# Mutating a minibinder against the WhiB regulator

A phenylalanine on a loop of the target, its ring surrounded by long, charged binder side chains, is the most distinctive residue of this site. The target is the transcriptional regulator WhiB from Actinopolyspora mortivallis, and the binder is a helical miniprotein of 77 residues. All structures and binding outcomes here are computed predictions, with no measurements behind them.

Target sequence: MDTMSTDWQHRASCRDQDPELFFPVSEVGPGAQQVQRAKAVCASCPVRSECLAYAQSHGLDFGIFGGMTPDERRKSARRARRSTASNGAQSSTARQ

Starting binder: PAELERRRRAALERFERLTGSPRVRRNLRRLARRRGESPEAAERRLRKEALDRAAAAHHAGRPDPMRGLEAELNAPQ

The predicted pose of the binder on its target:
Amino acid sequence: MDTMSTDWQHRASCRDQDPELFFPVSEVGPGAQQVQRAKAVCASCPVRSECLAYAQSHGLDFGIFGGMTPDERRKSARRARRSTASNGAQSSTARQ
Amino acid sequence: PAELERRRRAALERFERLTGSPRVRRNLRRLARRRGESPEAAERRLRKEALDRAAAAHHAGRPDPMRGLEAELNAPQ
């Protein structure tokens, strides 16, 4: 039984934030500041890695999840799929 | 899982109602031209965003965050 799907959601720091924060309209100008705010919230989130895995497993192409923009998630998936899955790299870039 | 599907369906219905407006459809063509894509491609892209917003809201246990998407669709930008 997979119990991770609901337990971690209650601990997510983004639950206390306006969800629009994580869907910036633009990544330049005011949007860059919004992206930085969203990343800061995710940086303090105790379930950041679960949030990222949720976004990747559901194929989310928009929004900031796990502290990553959609573009960063695509690059990360290409280069080293959750660098944590390589058994020795679940650490510096996508630590658990 | 059934809850996520309900949220996605509601988001899609709201998106469909918005794109039924002549103003929104006109704006969609403008957005498509600015990106060099067909109006159908722009609609698919924005529909996917609406579905992703519903998934994020389900994940967070919050109401769907459609306000920014509605504003973009209604904006002359």
């Amino acid at each position: 039984m997979d119990t991770m799907s609901t337990d971690w959601q209650h601990r997510a720091s983004c639950r206390d934030q306006d969800p629009e924060l994580f869907f910036p309209v633009s990544e330049v100008g005011p949007g860059a500041q919004q992206v930085q705010r969203a990343k800061a919230v995710c940086a303090s989130c105790p379930v950041r890695s679960e949030c990222l895995a949720y976004a990747q497993s559901h194929g989310l192409d928009f929004g900031i999840f796990g502290g990553m923009t959609p573009d960063e998630r695509r690059k990360s998936a290409r280069r080293a799929r959750r660098s944590t899955a390589s058994n020795g790299a679940q650490s510096s870039t996508a630590r658990q | 899982p059934a809850e996520l599907e309900r949220r996605r369906r509601a988001a899609l219905e709201r998106f469909e109602r918005l794109t039924g407006s002549p103003r929104v459809r006109r704006n969609l063509r403008r957005l498509a031209r600015r990106r060099g894509e067909s109006p159908e491609a722009a609609e698919r892209r924005l529909r996917k965003e609406a579905l992703d917003r519903a998934a994020a809201a389900h994940h967070a246990g919050r109401p769907d965050p459609m306000r920014g998407l509605e504003a973009e669709l209604n904006a002359p930008q």

That phenylalanine is the target's Phe62. The binder's helix 3 runs past it toward the target's Phe23, Phe65, Tyr54 and Trp8, while the following loop and helix 4 lie near the target's Arg15, Pro19 and Glu20. Each variant is made from, and compared with, the reference, meaning the best design so far.

## Lys48→His + Arg67→Leu

This pair is predicted to impair binding. In the reference, Lys48 on helix 3 forms a salt bridge with the target's Asp61, hydrogen bonds to the backbone of Gly59 and lies against Phe62. Arg67 on helix 4 uses its backbone to bond with the target's Glu20.

The variant cannot be placed reliably on the target, so its contacts are unknown. Histidine is shorter than lysine and mostly uncharged, which plausibly costs the salt bridge, though Leu67 may share the blame. The starting design remains the reference.

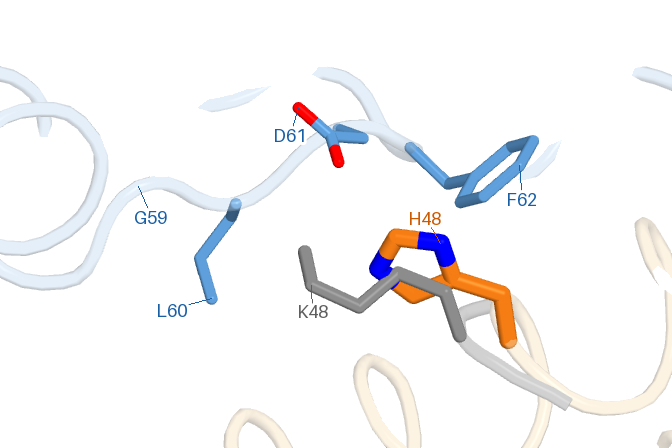
Lys48→His beside the target's Gly59, Leu60, Asp61 and Phe62, with the old side chain in gray, the new one in orange and target residues in blue. The close-ups each come from a single predicted structure, whose polar contacts are dashed; only those that persist from model to model count as bonds in the text.

## His59→Ile

The predicted effect is positive. His59, on helix 3, rests against the target's Trp8, Cys51 and Tyr54. Isoleucine keeps Trp8 and Tyr54 and trades Cys51 for Phe65, and a wholly nonpolar side chain probably suits this aromatic pocket better than a polar ring.

Elsewhere, the binder's His58 gains a hydrogen bond to the target's Tyr54 as Ala55 loses one, and Arg67 exchanges its Glu20 bond for a salt bridge with the target's Asp18. This variant becomes the reference.

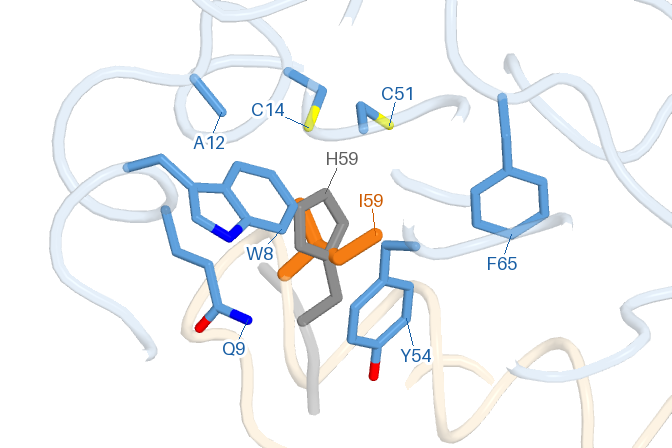
His59→Ile among the target's Trp8, Cys51, Tyr54 and Phe65.

## Glu49→Met

Predicted binding is essentially unchanged. Glutamate and methionine at this helix 3 position both lie against the target's Phe62, suggesting that the contact depends on the side chain's carbon stem more than on its charge. The reference keeps Glu49.

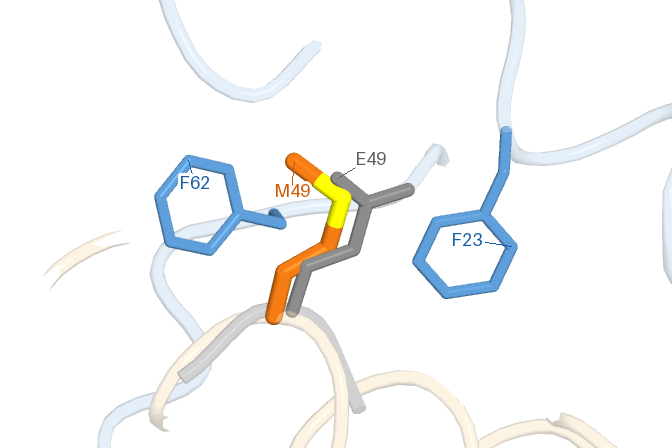
Glu49→Met near the target's Phe23 and Phe62.

## Lys48→Glu + Gly61→Ile

Together these mutations are predicted to impair binding severely, and no dependable complex emerges. Glutamate puts a negative charge where Lys48 pairs with the target's Asp61, so attraction likely turns to repulsion. The binder's Gly61, which only grazes the target's Arg15, sits in the loop after helix 3, where a branched residue could strain the turn. Either could be responsible, and both are discarded.

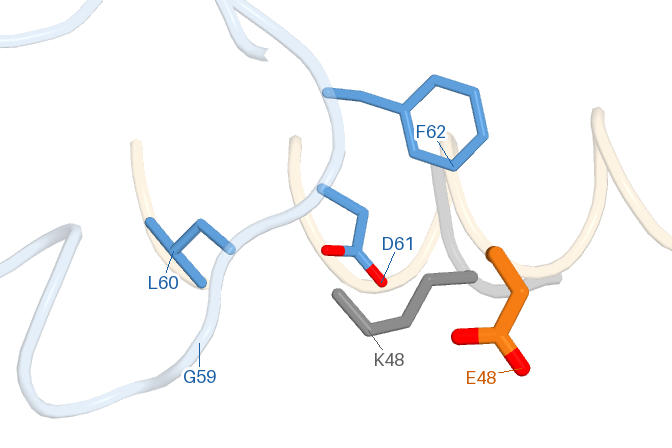
Lys48→Glu next to the target's Gly59, Leu60, Asp61 and Phe62.

## Asp52→Leu + Ala55→Phe + Ile59→Gln

The predicted effect of these helix 3 mutations is strongly negative. With no trustworthy placement for the variant, only the old contacts offer clues. Asp52 hydrogen bonds to the backbone of the target's Asp61 and Phe62, which a leucine side chain cannot do. Phenylalanine may crowd the target's Leu60, where Ala55 fits, and glutamine brings polarity back into the aromatic pocket. These costs cannot be separated, and the reference stands.

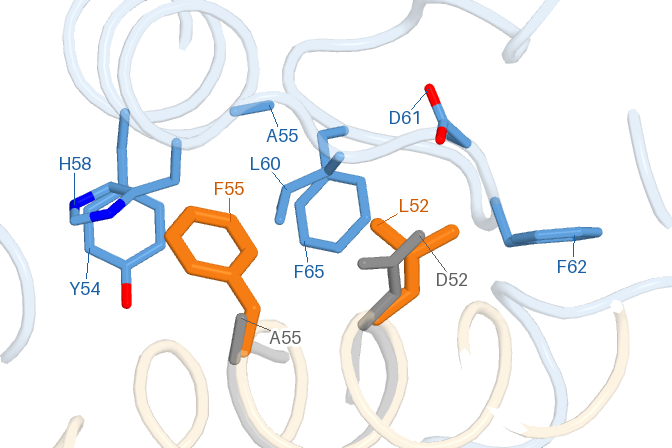
Asp52→Leu and Ala55→Phe, overlaid on the earlier design's pose, near the target's Tyr54, Leu60, Asp61 and Phe62.

## Ala55→Val + Ala60→Gln + Met66→Asn

This combination is predicted to be about neutral. Val55 touches the target's Leu60 as alanine does. At the end of helix 3, Ala60 only brushes the target's Cys14 and Arg15, whereas glutamine bonds to the Cys14 backbone and leans on Cys14 and Pro19. Position 66, in helix 4, makes no lasting contact either way.

The binder's His58 loses its bond to Tyr54, perhaps offsetting the gain. None of the mutations is kept.

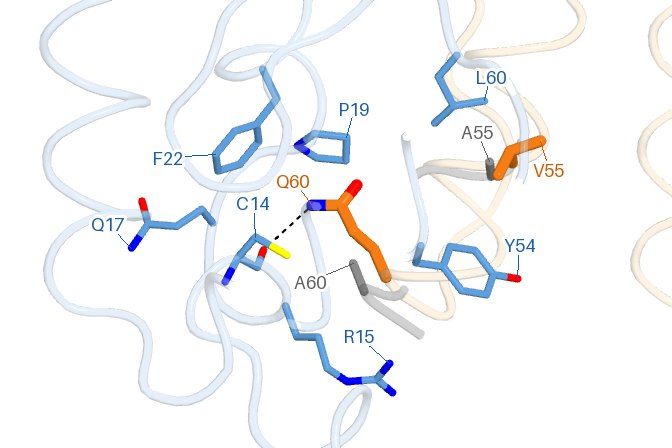
Ala60→Gln and Ala55→Val with the target's Cys14, Pro19, Tyr54 and Leu60.

## Pro65→Ser

The prediction shows no clear change in binding. Pro65, in the binder's loop, skims the target's Pro19 and Glu20. Serine sits against Glu20 and hydrogen bonds to it, and Arg67 also picks up contact with Glu20. Exposed hydrogen bonds compete with water, which may explain the lack of benefit. Proline stays.

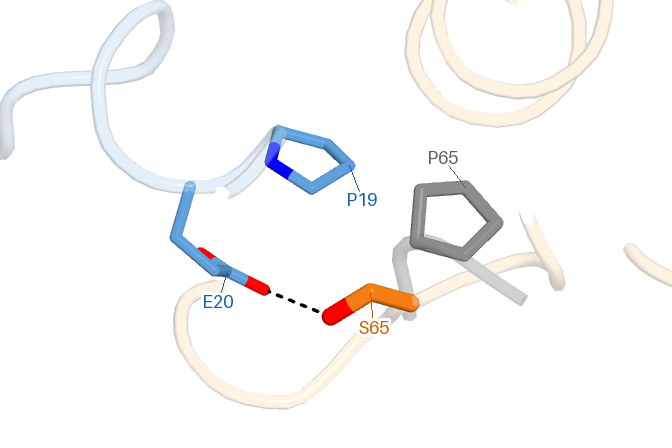
Pro65→Ser beside the target's Pro19 and Glu20.

## His58→Arg

Here the predicted effect is negligible. The binder's His58, on helix 3, hydrogen bonds to the target's Tyr54, while the longer arginine reaches the target's Gln9 instead. The exchange of polar partners appears to be even, and the reference is unchanged.

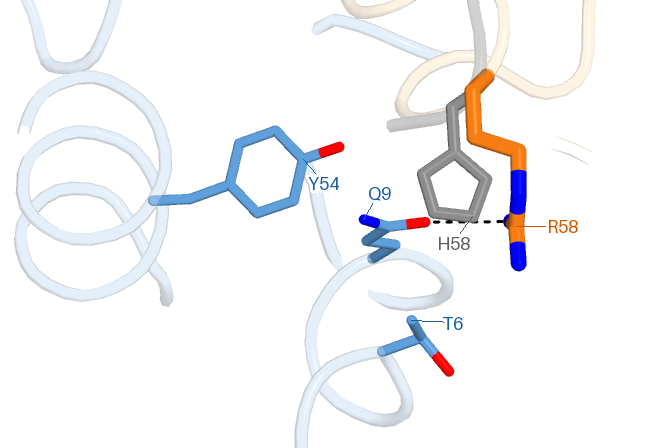
His58→Arg with the target's Thr6, Gln9 and Tyr54.

## Pro39→Val + Arg62→Trp + Glu72→Tyr

This set is predicted to improve binding greatly. In the binder's loop, Arg62 bonds to the backbone of the target's Arg15 and Gln17 and rests on Pro19. Tryptophan bonds to the backbone of Cys14 and Gln17, keeps Pro19 and adds Phe22. The binder's His58 also settles against Tyr54, and Ala60 against Cys14.

Val39, in helix 3, stays clear of the target, and Tyr72, in helix 4, only just reaches the target's Val25. Tryptophan offers the most visible explanation, with a broad nonpolar face and a hydrogen bond donor, but its share is not isolated. All three mutations enter the reference.

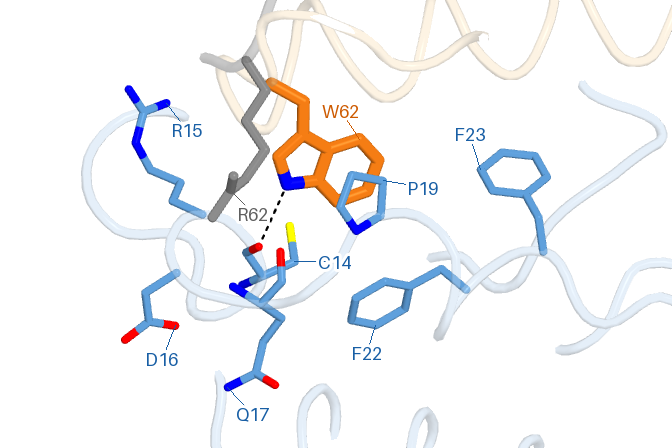
Arg62→Trp among the target's Cys14, Arg15, Gln17, Pro19, Phe22 and Phe23.

## Pro65→Ser in the Trp62 background

The predicted effect is now sharply negative. Serine, like proline, makes only glancing contact with the target's Glu20, without its earlier hydrogen bond. Several neighboring contacts disappear: the binder's His58 bond to Tyr54, the Ile59 backbone bond to Arg15, and the Ala60 contact with Cys14.

Proline's rigidity may matter more once the loop carries Trp62, so a mutation tolerated in one background can be costly in another. The reference retains Pro65.

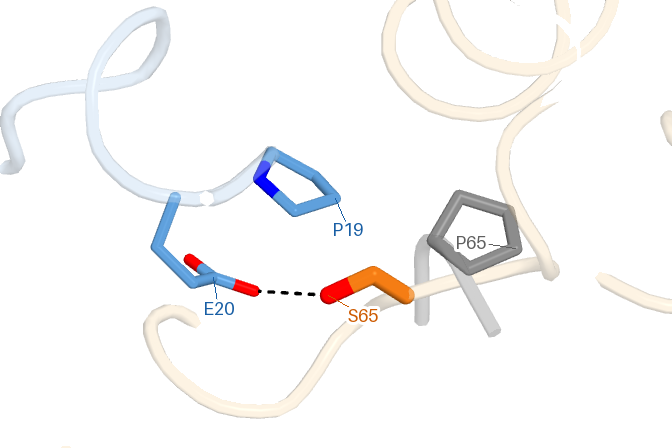
Pro65→Ser near the target's Pro19 and Glu20.

## Arg35→Ser + Pro65→Ser

This pair is predicted to impair binding heavily. Position 35, on helix 2, has no persistent target contact with either residue, and Ser65 again hardly meets the target's Glu20. The backbone bond to the target's Arg15 shifts from Ile59 to Ala60, Ala60 leaves Cys14, and Trp62 loses its bond to Gln17. Since Pro65→Ser alone does similar predicted harm, the result says little about Ser35. The variant is dropped.

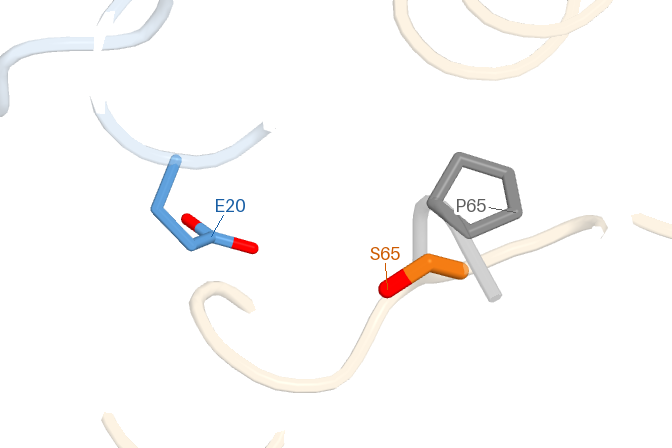
Pro65→Ser alongside the target's Glu20.

## Glu49→Met + Ala56→Gly + His58→Leu

A large negative effect is predicted for these helix 3 mutations. Met49 preserves the contact with the target's Phe62. Ala56 nestles against the target's Phe23 and Phe65, whereas glycine keeps only a faint touch on Phe65. Leu58 still lies against the target's Tyr54 but cannot hydrogen bond to it.

The binder's Trp62 gains Phe23 yet loses its bonds to the Cys14 and Gln17 backbone. New bonds from Arg53 to Phe23 and from Ala55 to Tyr54 apparently fail to compensate. No single mutation can be blamed, and the set is not adopted.

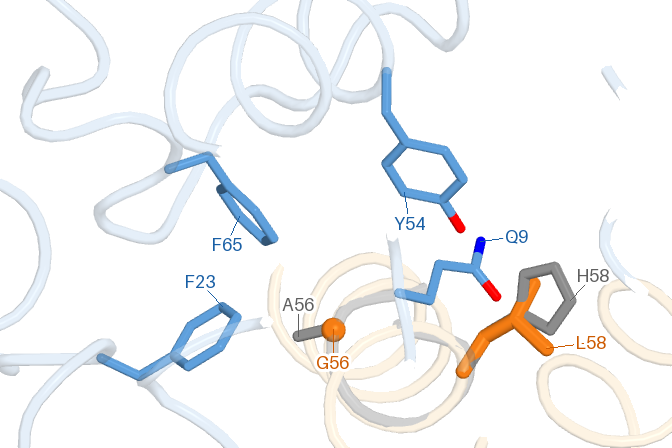
His58→Leu and Ala56→Gly with the target's Gln9, Phe23, Tyr54 and Phe65.

## Leu4→Ile + Lys48→Arg + Asp52→Met

These mutations are predicted to impair binding drastically, leaving the bound arrangement uncertain. Leu4, on helix 1, has only marginal contact with the target's Tyr54 and His58. Arginine preserves the charge of Lys48 but changes its shape, and methionine cannot reproduce the bonds from Asp52 to the target's backbone.

Although Asp52 sits near the like-charged Asp61 of the target, those bonds may well outweigh the repulsion. The reference stays as it is.

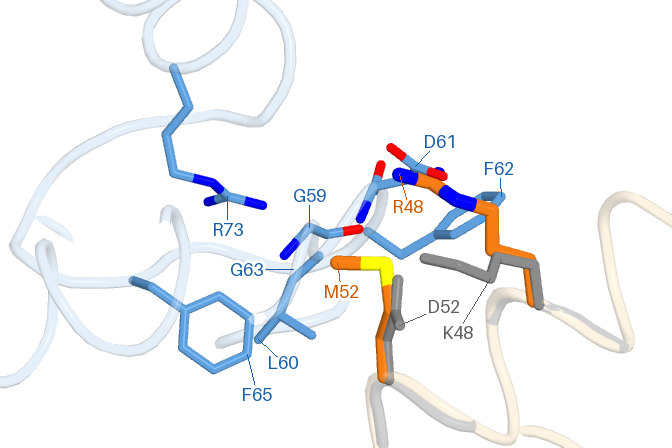
Asp52→Met and Lys48→Arg, overlaid on the earlier design's pose, near the target's Gly59, Leu60, Asp61 and Phe62.

## Arg45→Met + Glu49→Asp + Ala55→Leu

The predicted effect is markedly negative. On helix 3, Met45 and Asp49 both maintain contact with the target's Phe62, and Leu55 extends beyond the target's Leu60 to its His58. Arg53 gains a bond to the Phe23 backbone, but the binder's own His58 parts from Tyr54 and Ile59 loses Phe65.

Leucine may wedge the helix away where alanine and valine fit, though the other mutations could contribute. None is carried forward.

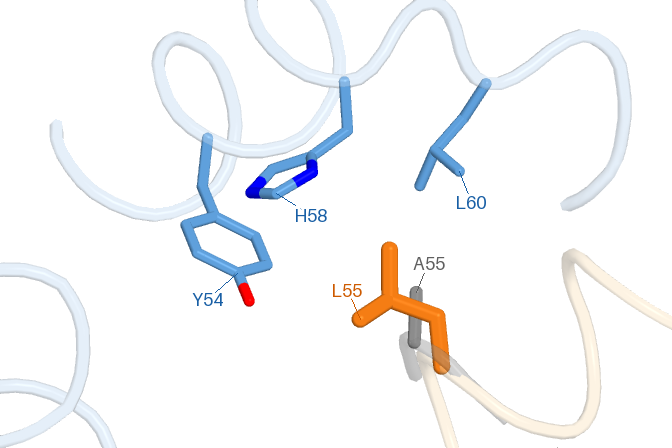
Ala55→Leu next to the target's Tyr54, His58 and Leu60.

## Arg35→Ser + Ala56→Gly

This pair is predicted to improve binding. Ser35 remains away from the target, and Gly56 gives up alanine's contact with the target's Phe23 and most of that with Phe65. The binder's Trp62 again gains Phe23, this time keeping its backbone bonds.

Removing the methyl group may make room for tryptophan to meet Phe23, a gain perhaps masked earlier by the accompanying mutations. Ser35 could also contribute, and the pair joins the reference together.

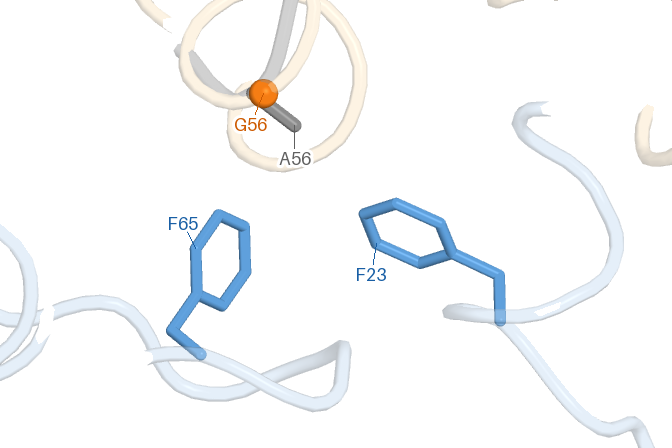
Ala56→Gly beside the target's Phe23 and Phe65.

## Arg53→Gln + Tyr72→Glu

The predicted effect is strongly negative. Arg53, on helix 3, forms a salt bridge with the target's Glu20 and lies against Phe23. Glutamine retains only the Phe23 contact. Neither residue at position 72 steadily touches the target, but both mutations make the binder more negative, which probably suits the acidic patch around Glu20 poorly. Both are rejected.

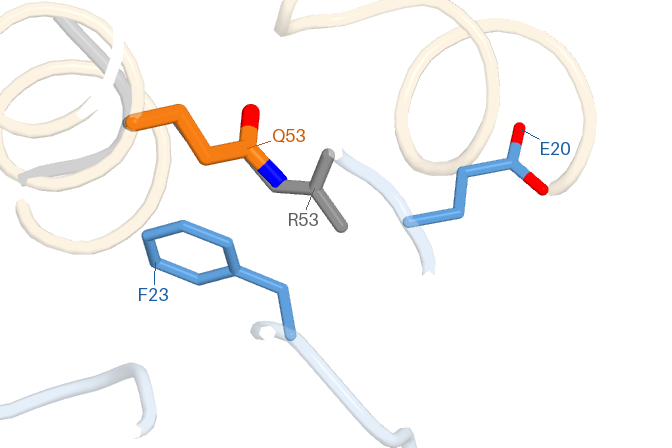
Arg53→Gln with the target's Glu20 and Phe23.

## The best design

The best design carries Arg35→Ser + Pro39→Val + Ala56→Gly + His59→Ile + Arg62→Trp + Glu72→Tyr. It is predicted to bind far better than the start, with a confidently modelled interface.

Final binder: PAELERRRRAALERFERLTGSPRVRRNLRRLARRSGESVEAAERRLRKEALDRAAGAHIAGWPDPMRGLEAYLNAPQ

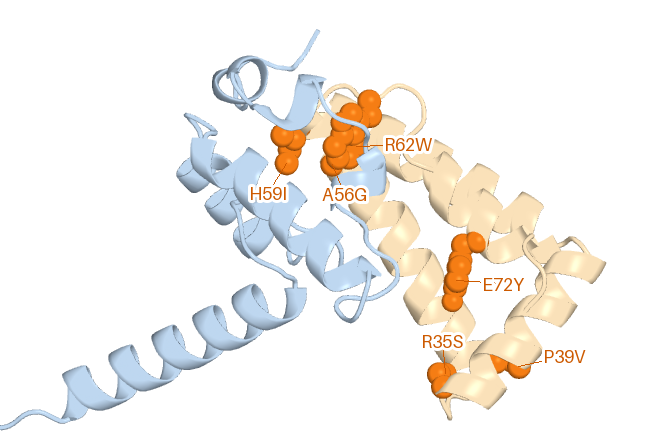
The whole final complex, with the target in pale blue, the binder in pale orange and side chains that differ from the start as orange spheres.

## What this target wants from a binder

At the target's Gly59–Phe62 loop, the predictions favor lysine at binder position 48 for the salt bridge and aspartate at 52 for the backbone bonds, with the stems of Arg45 and Glu49 against Phe62. Every variant altering 48 or 52 loses its reliable placement, although none changes these positions alone.

The aromatic pocket favors nonpolar isoleucine at 59, flanked by a small residue at 55 and a hydrogen bonding one at 58. Around the target's Pro19, Phe22 and Phe23, the favored arrangement is tryptophan at 62, with glycine at 56 and proline at 65. Arg53 and Arg67 supply positive partners for the target's Glu20 and Asp18.

The predictions argue against a negative charge at 48, hydrophobic replacements at 52, bulk at 55, loss of the charge at 53, and serine at 65 once Trp62 is present. Of these, only the last rests on an isolated mutation.